Engineer: A tyrosine stands out as the only aromatic residue at this site on our target, the cyanophage baseplate Pam3 plug gp18 domain-containing protein. We have a 74-residue minibinder against it.

The target sequence is: MKTINSISNIPNQTIQVPIGDYDYKIRFIYCDGFMAYDFYIDDDIVVQGYRMTIGQLLIPYSYQEVDGNFILDTDGSDIDYKEFGVTQFLRYLNAEESADWREALRNGGR

The starting binder is: NDYLFPTKIEHEYVDGGKTYYVRYDPSRDDDGKLEIKVSLVDENGELIEDKDLTEKAFRAHAEPAAKIFEDYLQ

Here is the predicted structure of the unmutated complex.
Amino acid sequence: MKTINSISNIPNQTIQVPIGDYDYKIRFIYCDGFMAYDFYIDDDIVVQGYRMTIGQLLIPYSYQEVDGNFILDTDGSDIDYKEFGVTQFLRYLNAEESADWREALRNGGR
Amino acid sequence: NDYLFPTKIEHEYVDGGKTYYVRYDPSRDDDGKLEIKVSLVDENGELIEDKDLTEKAFRAHAEPAAKIFEDYLQ
């Protein structure tokens, strides 16, 4: 599991990060008390305007994954852009870590 | 934990009812020296060549901007 550096504690931002053979882009959007996001792989939209929720992978279905996945790690706290890069971190999970995370969600749920 | 560094970061800036983005293009040369290209673009991705507006937009998020430089140094 790796940390995507330099997500900022501001409401609206976009980051672009190449990992392996793929170029990922994530647009963070503040929406009146919650965060939404757009997710791109090699400039192709995968999800648009999805709500960010605690403990959920950013690529929501395994068939959409081309390699690994991403999660916003809030350590159980509510998502708050003012905490991005301070106590809340964007993490990259490789394919094995993503599969393990999905299995944990199926077995424990929230 | 290992870190991955974005190759492009954009911060939204709104002024006069118009939306702009401060774009950061961080990189290191072969000697490890940090280079960060900073530009202002409109919502269509077109470069804004207004020096005063660019400085104003950069300063609007000065603390997050300083964090970007700090993170790439270490």

How do they meet?

Analyst: That tyrosine, target Y92, lies against L4 in the binder's opening loop. The binder's first strand pairs with the target strand running from N12 to Q16, and its helix covers target N5, S6 and I10. Every structure here, and every verdict on whether binding rises, falls or holds, comes from computation rather than measurement.

Engineer: Binder P6, in the loop, rests on target I4 and I15, and binder I9, in the strand, also meets I15. Is the binder improved by P6K/I9M?

Analyst: It appears not; predicted binding worsens sharply, and no reliable complex emerges. A charged lysine may suit that hydrophobic patch poorly, or flexible methionine may fit less well than isoleucine.

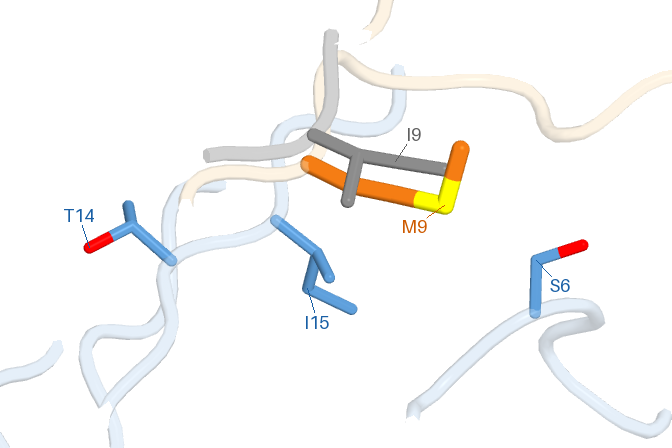
I9M overlaid on the parent pose near target S6, T14 and I15, with old side chains gray, new ones orange and target residues blue. Only one of the repeated predictions is pictured each time, with dashes for its possible hydrogen bonds; some don't hold up in repeat predictions, and the text doesn't count them.

Engineer: Binder F5 lies against target N5, and K8 makes a backbone hydrogen bond with target Q16. Would you expect F5L/K8L to loosen the hold?

Analyst: No, the predicted hold is about the same, so the parent sequence stays. L5 only grazes target N5, S6 and V17, and binder L4 loses Y92. L8 keeps the backbone bond and adds packing on Q16, which may compensate.

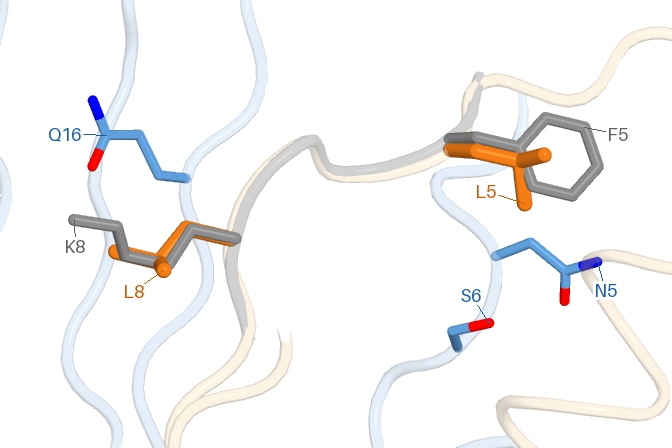
K8L and F5L with target N5, S6 and Q16.

Engineer: Binder V38, in the third strand, has no lasting target contact. D71, on the helix, touches target N5 and hydrogen-bonds to S6. How does V38I/D71E alter recognition?

Analyst: Predicted recognition worsens. E71 keeps those contacts and also bonds to the S6 backbone, while binder H11 stops packing on target S8. The larger side chains may shift the binder, but the contacts give no clear explanation.

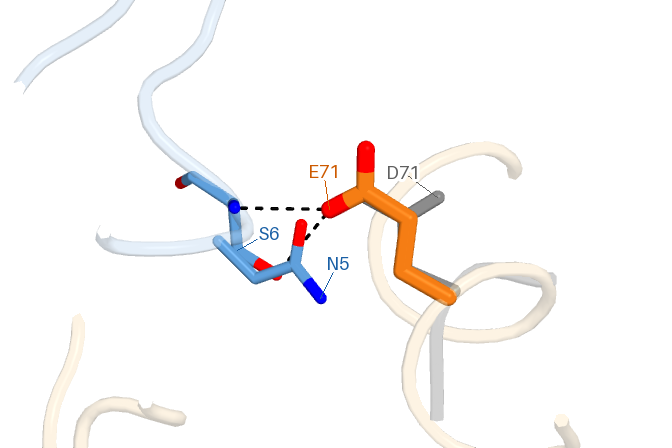
D71E with target N5 and S6.

Engineer: Binder Y3 lies over target T3 and N5, and F5 shares N5. What is the impact of Y3D/F5L on binding strength?

Analyst: Predicted strength drops steeply, leaving no trustworthy pose. F5L was tolerated alongside K8L, so suspicion falls on Y3D, which trades a broad ring for a small charged group.

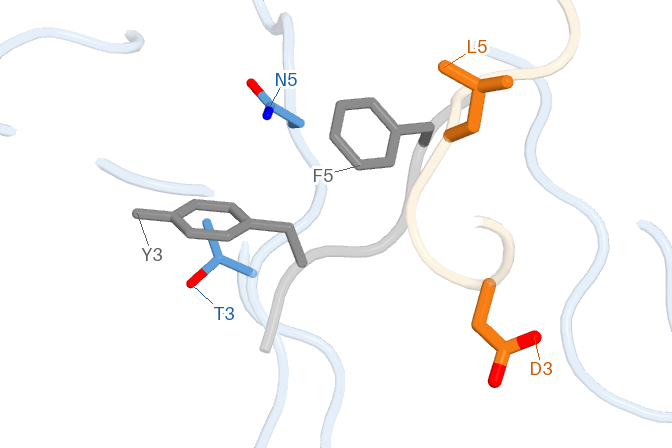
Y3D and F5L overlaid on the parent pose near target T3 and N5.

Engineer: Binder I9 contacts target I15, and E10 pairs through its backbone with target T14. Does I9L/E10N bind less well than the parent sequence?

Analyst: Yes, far less well in the prediction, with no dependable placement. Both replacements favor strands less than the originals do, which could undermine the pairing.

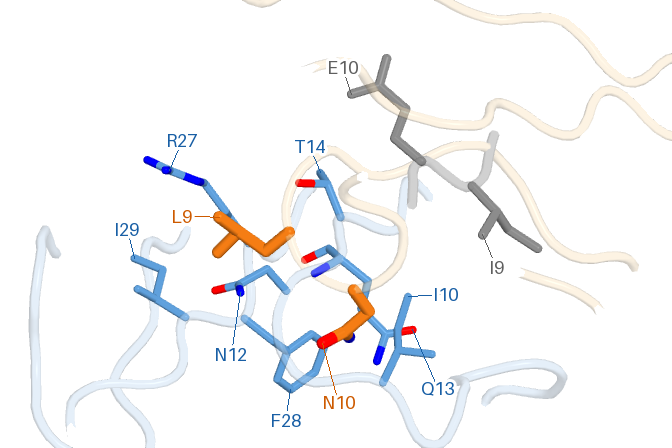
E10N and I9L overlaid on the parent pose near target I10, N12, Q13, T14, R27, F28 and I29.

Engineer: Binder H61, on the helix, rests on target I10. What does I9H/H61M do to the complex, given I9's contact with I15?

Analyst: It is predicted to weaken it greatly, and the binding mode becomes uncertain. Polar histidine is plausibly a poor partner for I15, though H61M may contribute.

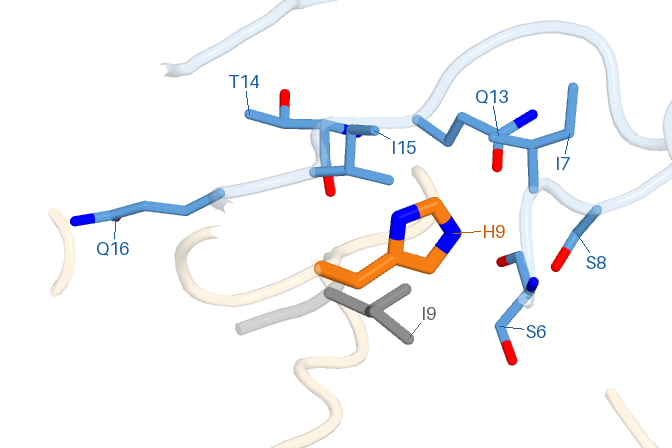
I9H overlaid on the parent pose near target S6, I7, S8, Q13, T14, I15 and Q16.

Engineer: Helix residue P64 also touches target I10, while E10 holds T14 by its backbone. Does E10L/P64A improve the binder?

Analyst: It appears not; modelled binding is much worse, with no convincing pose. Alanine may cover I10 too thinly. Leucine could still pair with T14, so the contacts don't explain any cost of losing E10.

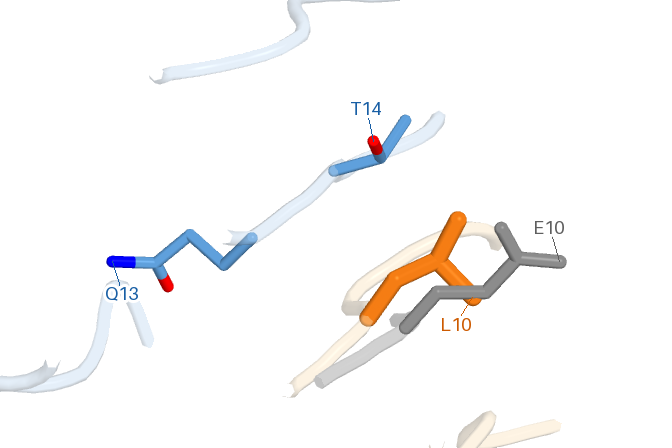
E10L overlaid on the parent pose near target Q13 and T14.

Engineer: Neither binder G45, in a loop, nor E70, on the helix, steadily touches the target. Would G45D/E70L loosen the hold?

Analyst: No, the computed hold is essentially unchanged. The new residues also stay clear of the target, which probably explains it. The parent sequence remains.

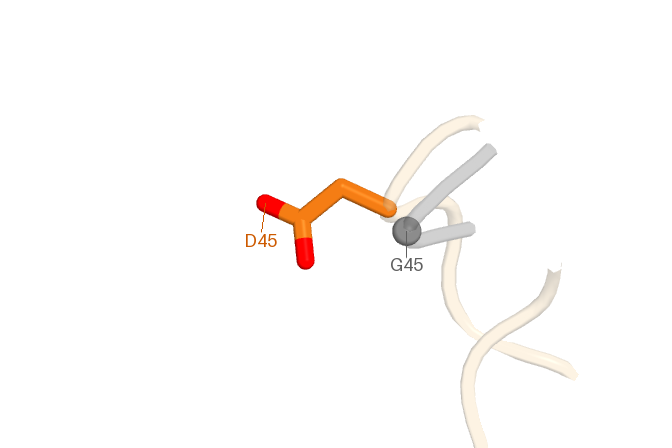
G45D, with no target residue close enough to draw.

Engineer: Binder L4 nestles among target K2, I4, I19 and Y92, with backbone bonds to T3 and N5. P64 sits on I10. How does L4I/P64Q alter recognition?

Analyst: Predicted recognition improves, and this becomes the parent sequence. Both positions keep their partners, although binder H11 stops packing on S8 and H61 on I10. Beta-branched isoleucine may steady the extended backbone, or glutamine may suit the helix better than proline.

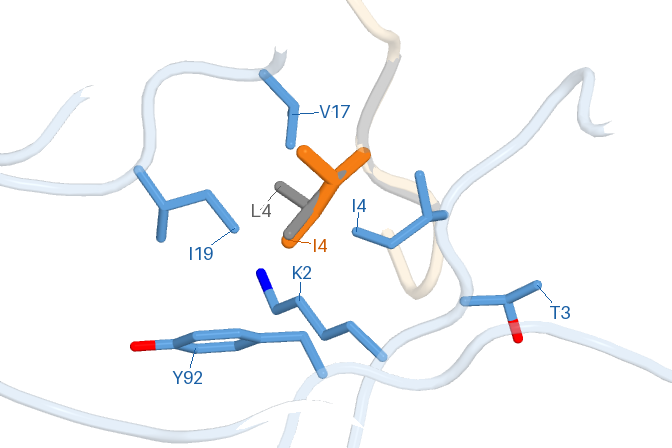
L4I with target K2, T3, I4, V17, I19 and Y92.

Engineer: Binder K8 pairs with the target Q16 backbone. E12 pairs with target N12, packs against it and adds a side-chain hydrogen bond. What is the impact of K8R/E12Q?

Analyst: Predicted binding strength increases, so both mutations carry forward. R8 and Q12 preserve those contacts, H11 regains S8, H61 regains I10, and Q64 reaches target S8. The binder may sit more snugly, but neither mutation can be credited alone.

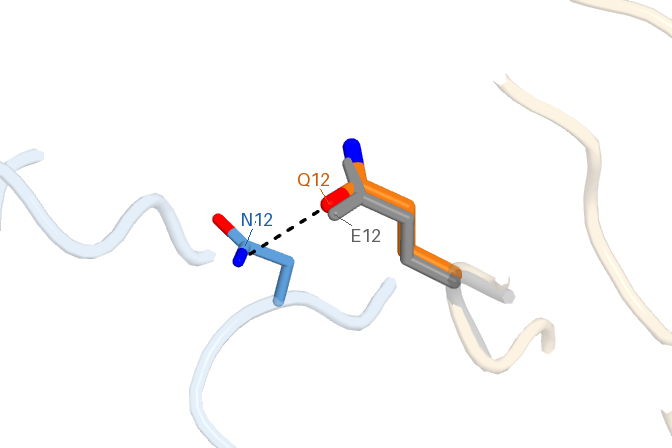
E12Q with target N12.

Engineer: Binder I9 now just brushes target S6, T14 and I15, while Q12 bonds to and packs on N12. Does I9F/Q12R bind less well?

Analyst: Yes, it is predicted to bind far less well, without a credible pose. Either the ring or the long arginine could crowd the paired strands.

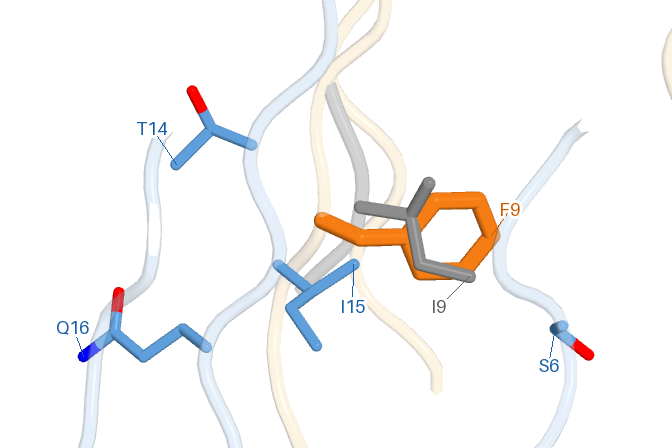
I9F overlaid on the parent pose near target S6, T14, I15 and Q16.

Engineer: On the helix, H61 contacts target I10 and Y72 only skims target S6. What does H61F/Y72Q do to the complex?

Analyst: It strengthens the modelled complex, giving a new parent sequence. F61 offers I10 a fully hydrophobic ring, and Q72 hydrogen-bonds to N5 and S6; either could help. Binder P6, I9 and I68 gain packing on target N5, I15 and S6, respectively. Meanwhile, the side-chain bonds from T7 to Q16 and from Q12 to N12 go, as does D71's packing on N5.

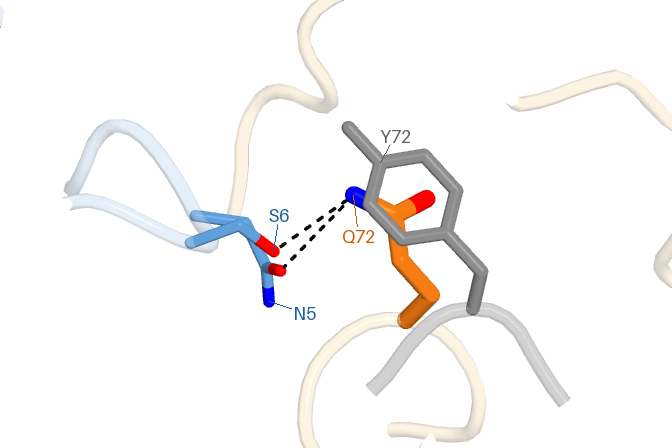
Y72Q with target N5 and S6.

Engineer: Binder F5 leans on target N5, and F61 on I10. Is the binder improved by F5Y/F61Y?

Analyst: It appears not; predicted binding worsens greatly. Both tyrosines keep the same partners, so the contacts don't explain it. An added hydroxyl might be buried without a hydrogen-bond partner.

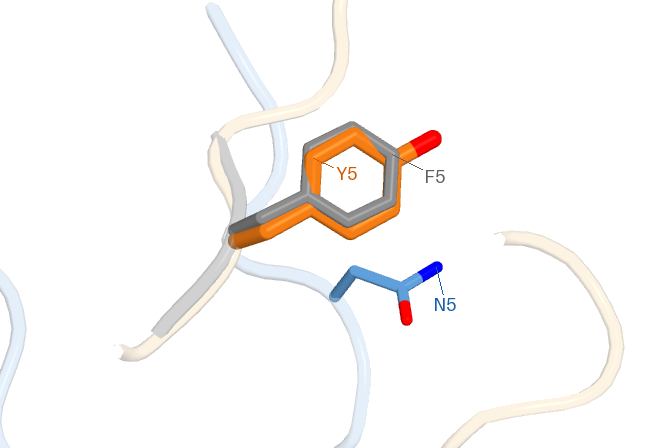
F5Y with target N5.

Engineer: Binder I9 is back against target I15, and E10 still pairs with T14. Would you expect I9F/E10G to loosen the hold?

Analyst: Yes, the predicted hold loosens drastically, and no pose is dependable. Glycine may make the strand too flexible, and phenylalanine may again be too bulky.

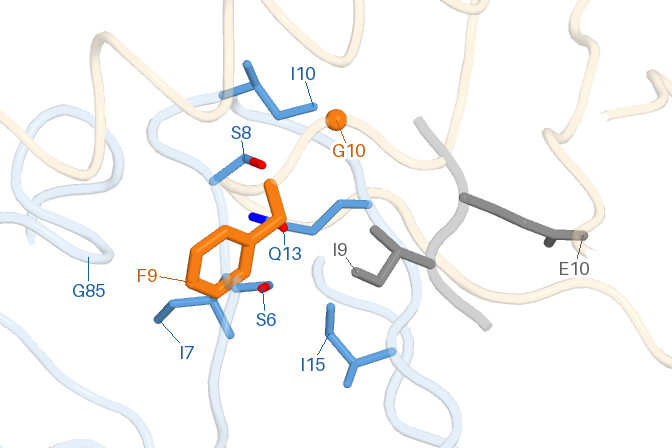
I9F and E10G overlaid on the parent pose near target S6, I7, S8, I10, Q13, I15 and G85.

Engineer: Binder N1, at the tip of the loop, has no persistent contact, and R8 pairs with target Q16. How does N1R/R8E alter recognition?

Analyst: Predicted recognition worsens severely, with no reliable complex. Position 8 has accepted lysine, leucine and arginine, so negative charge may be the problem, though N1R cannot be excluded.

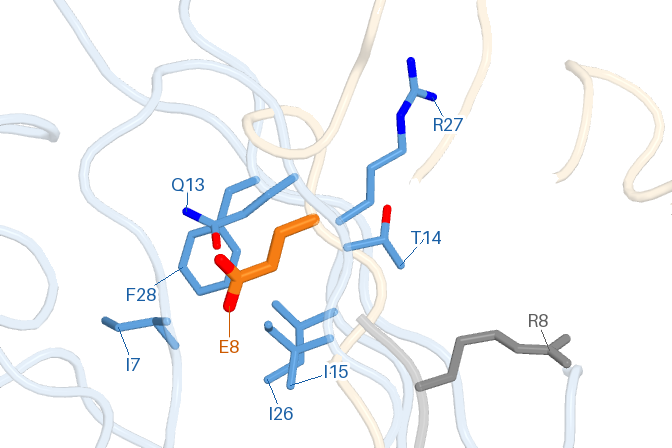
R8E overlaid on the parent pose near target I7, Q13, T14, I15, I26, R27 and F28.

Engineer: Binder I4 sits among target K2, I4, I19 and Y92, and Q72 bonds to N5 and S6. What is the impact of I4V/Q72H?

Analyst: Predicted binding strength decreases. V4 keeps its backbone bonds but touches V17 in place of Y92, and H72 bonds only to S6. Binder I68 leaves S6, and D71 trades its backbone bond to N5 for side-chain contacts with N5 and S6, while T7 regains its bond to Q16. A less well filled pocket or weaker helix anchoring may be responsible.

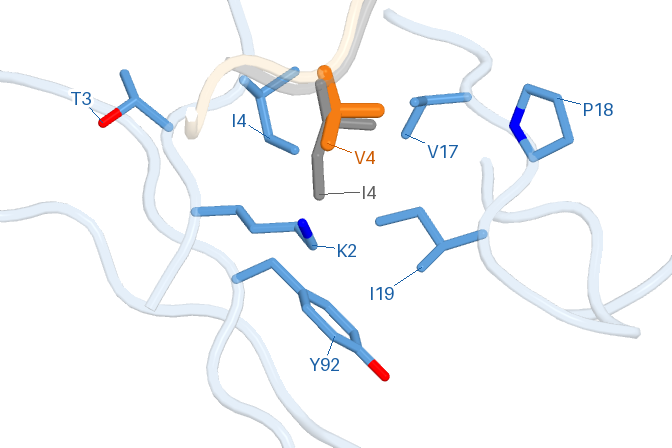
I4V with target K2, T3, I4, V17, P18, I19 and Y92.

Engineer: Which design is best overall?

Analyst: The one carrying L4I/K8R/E12Q/H61F/P64Q/Y72Q. It is predicted to bind far better than the start, through a confidently modelled interface.

Its sequence is: NDYIFPTRIEHQYVDGGKTYYVRYDPSRDDDGKLEIKVSLVDENGELIEDKDLTEKAFRAFAEQAAKIFEDQLQ

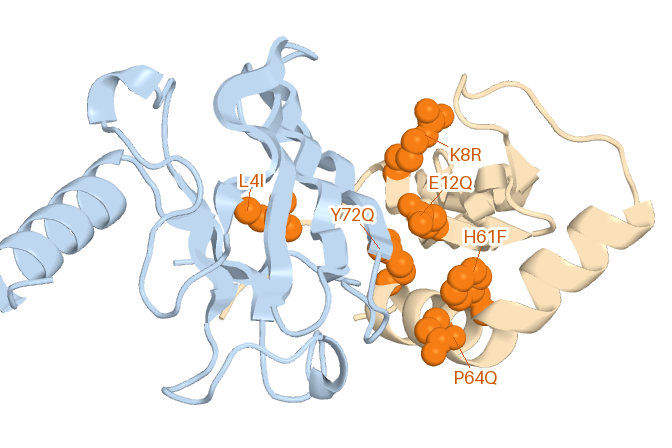
The whole final complex, with the target pale blue, the binder pale orange and side chains that differ from the start as orange spheres.

Engineer: So what does this target want from a binder?

Analyst: The predictions favor an extended chain pairing with the backbone of target T3, N5, N12, T14 and Q16. Along it, they favor tyrosine at binder position 3, isoleucine at 4 beside Y92, proline at 6 and isoleucine at 9 against I15, with arginine at 8, glutamate at 10 and glutamine at 12. On the helix, they favor phenylalanine at 61 over target I10, and glutamines at 64 and 72 to hydrogen-bond with the loop at N9, N5 and S6.

They disfavor replacing binder P6, I9 or E10, placing acids at 3 or 8, or adding hydroxyls at 5 and 61 together. Mutations always came in pairs, so each single-position preference remains an inference.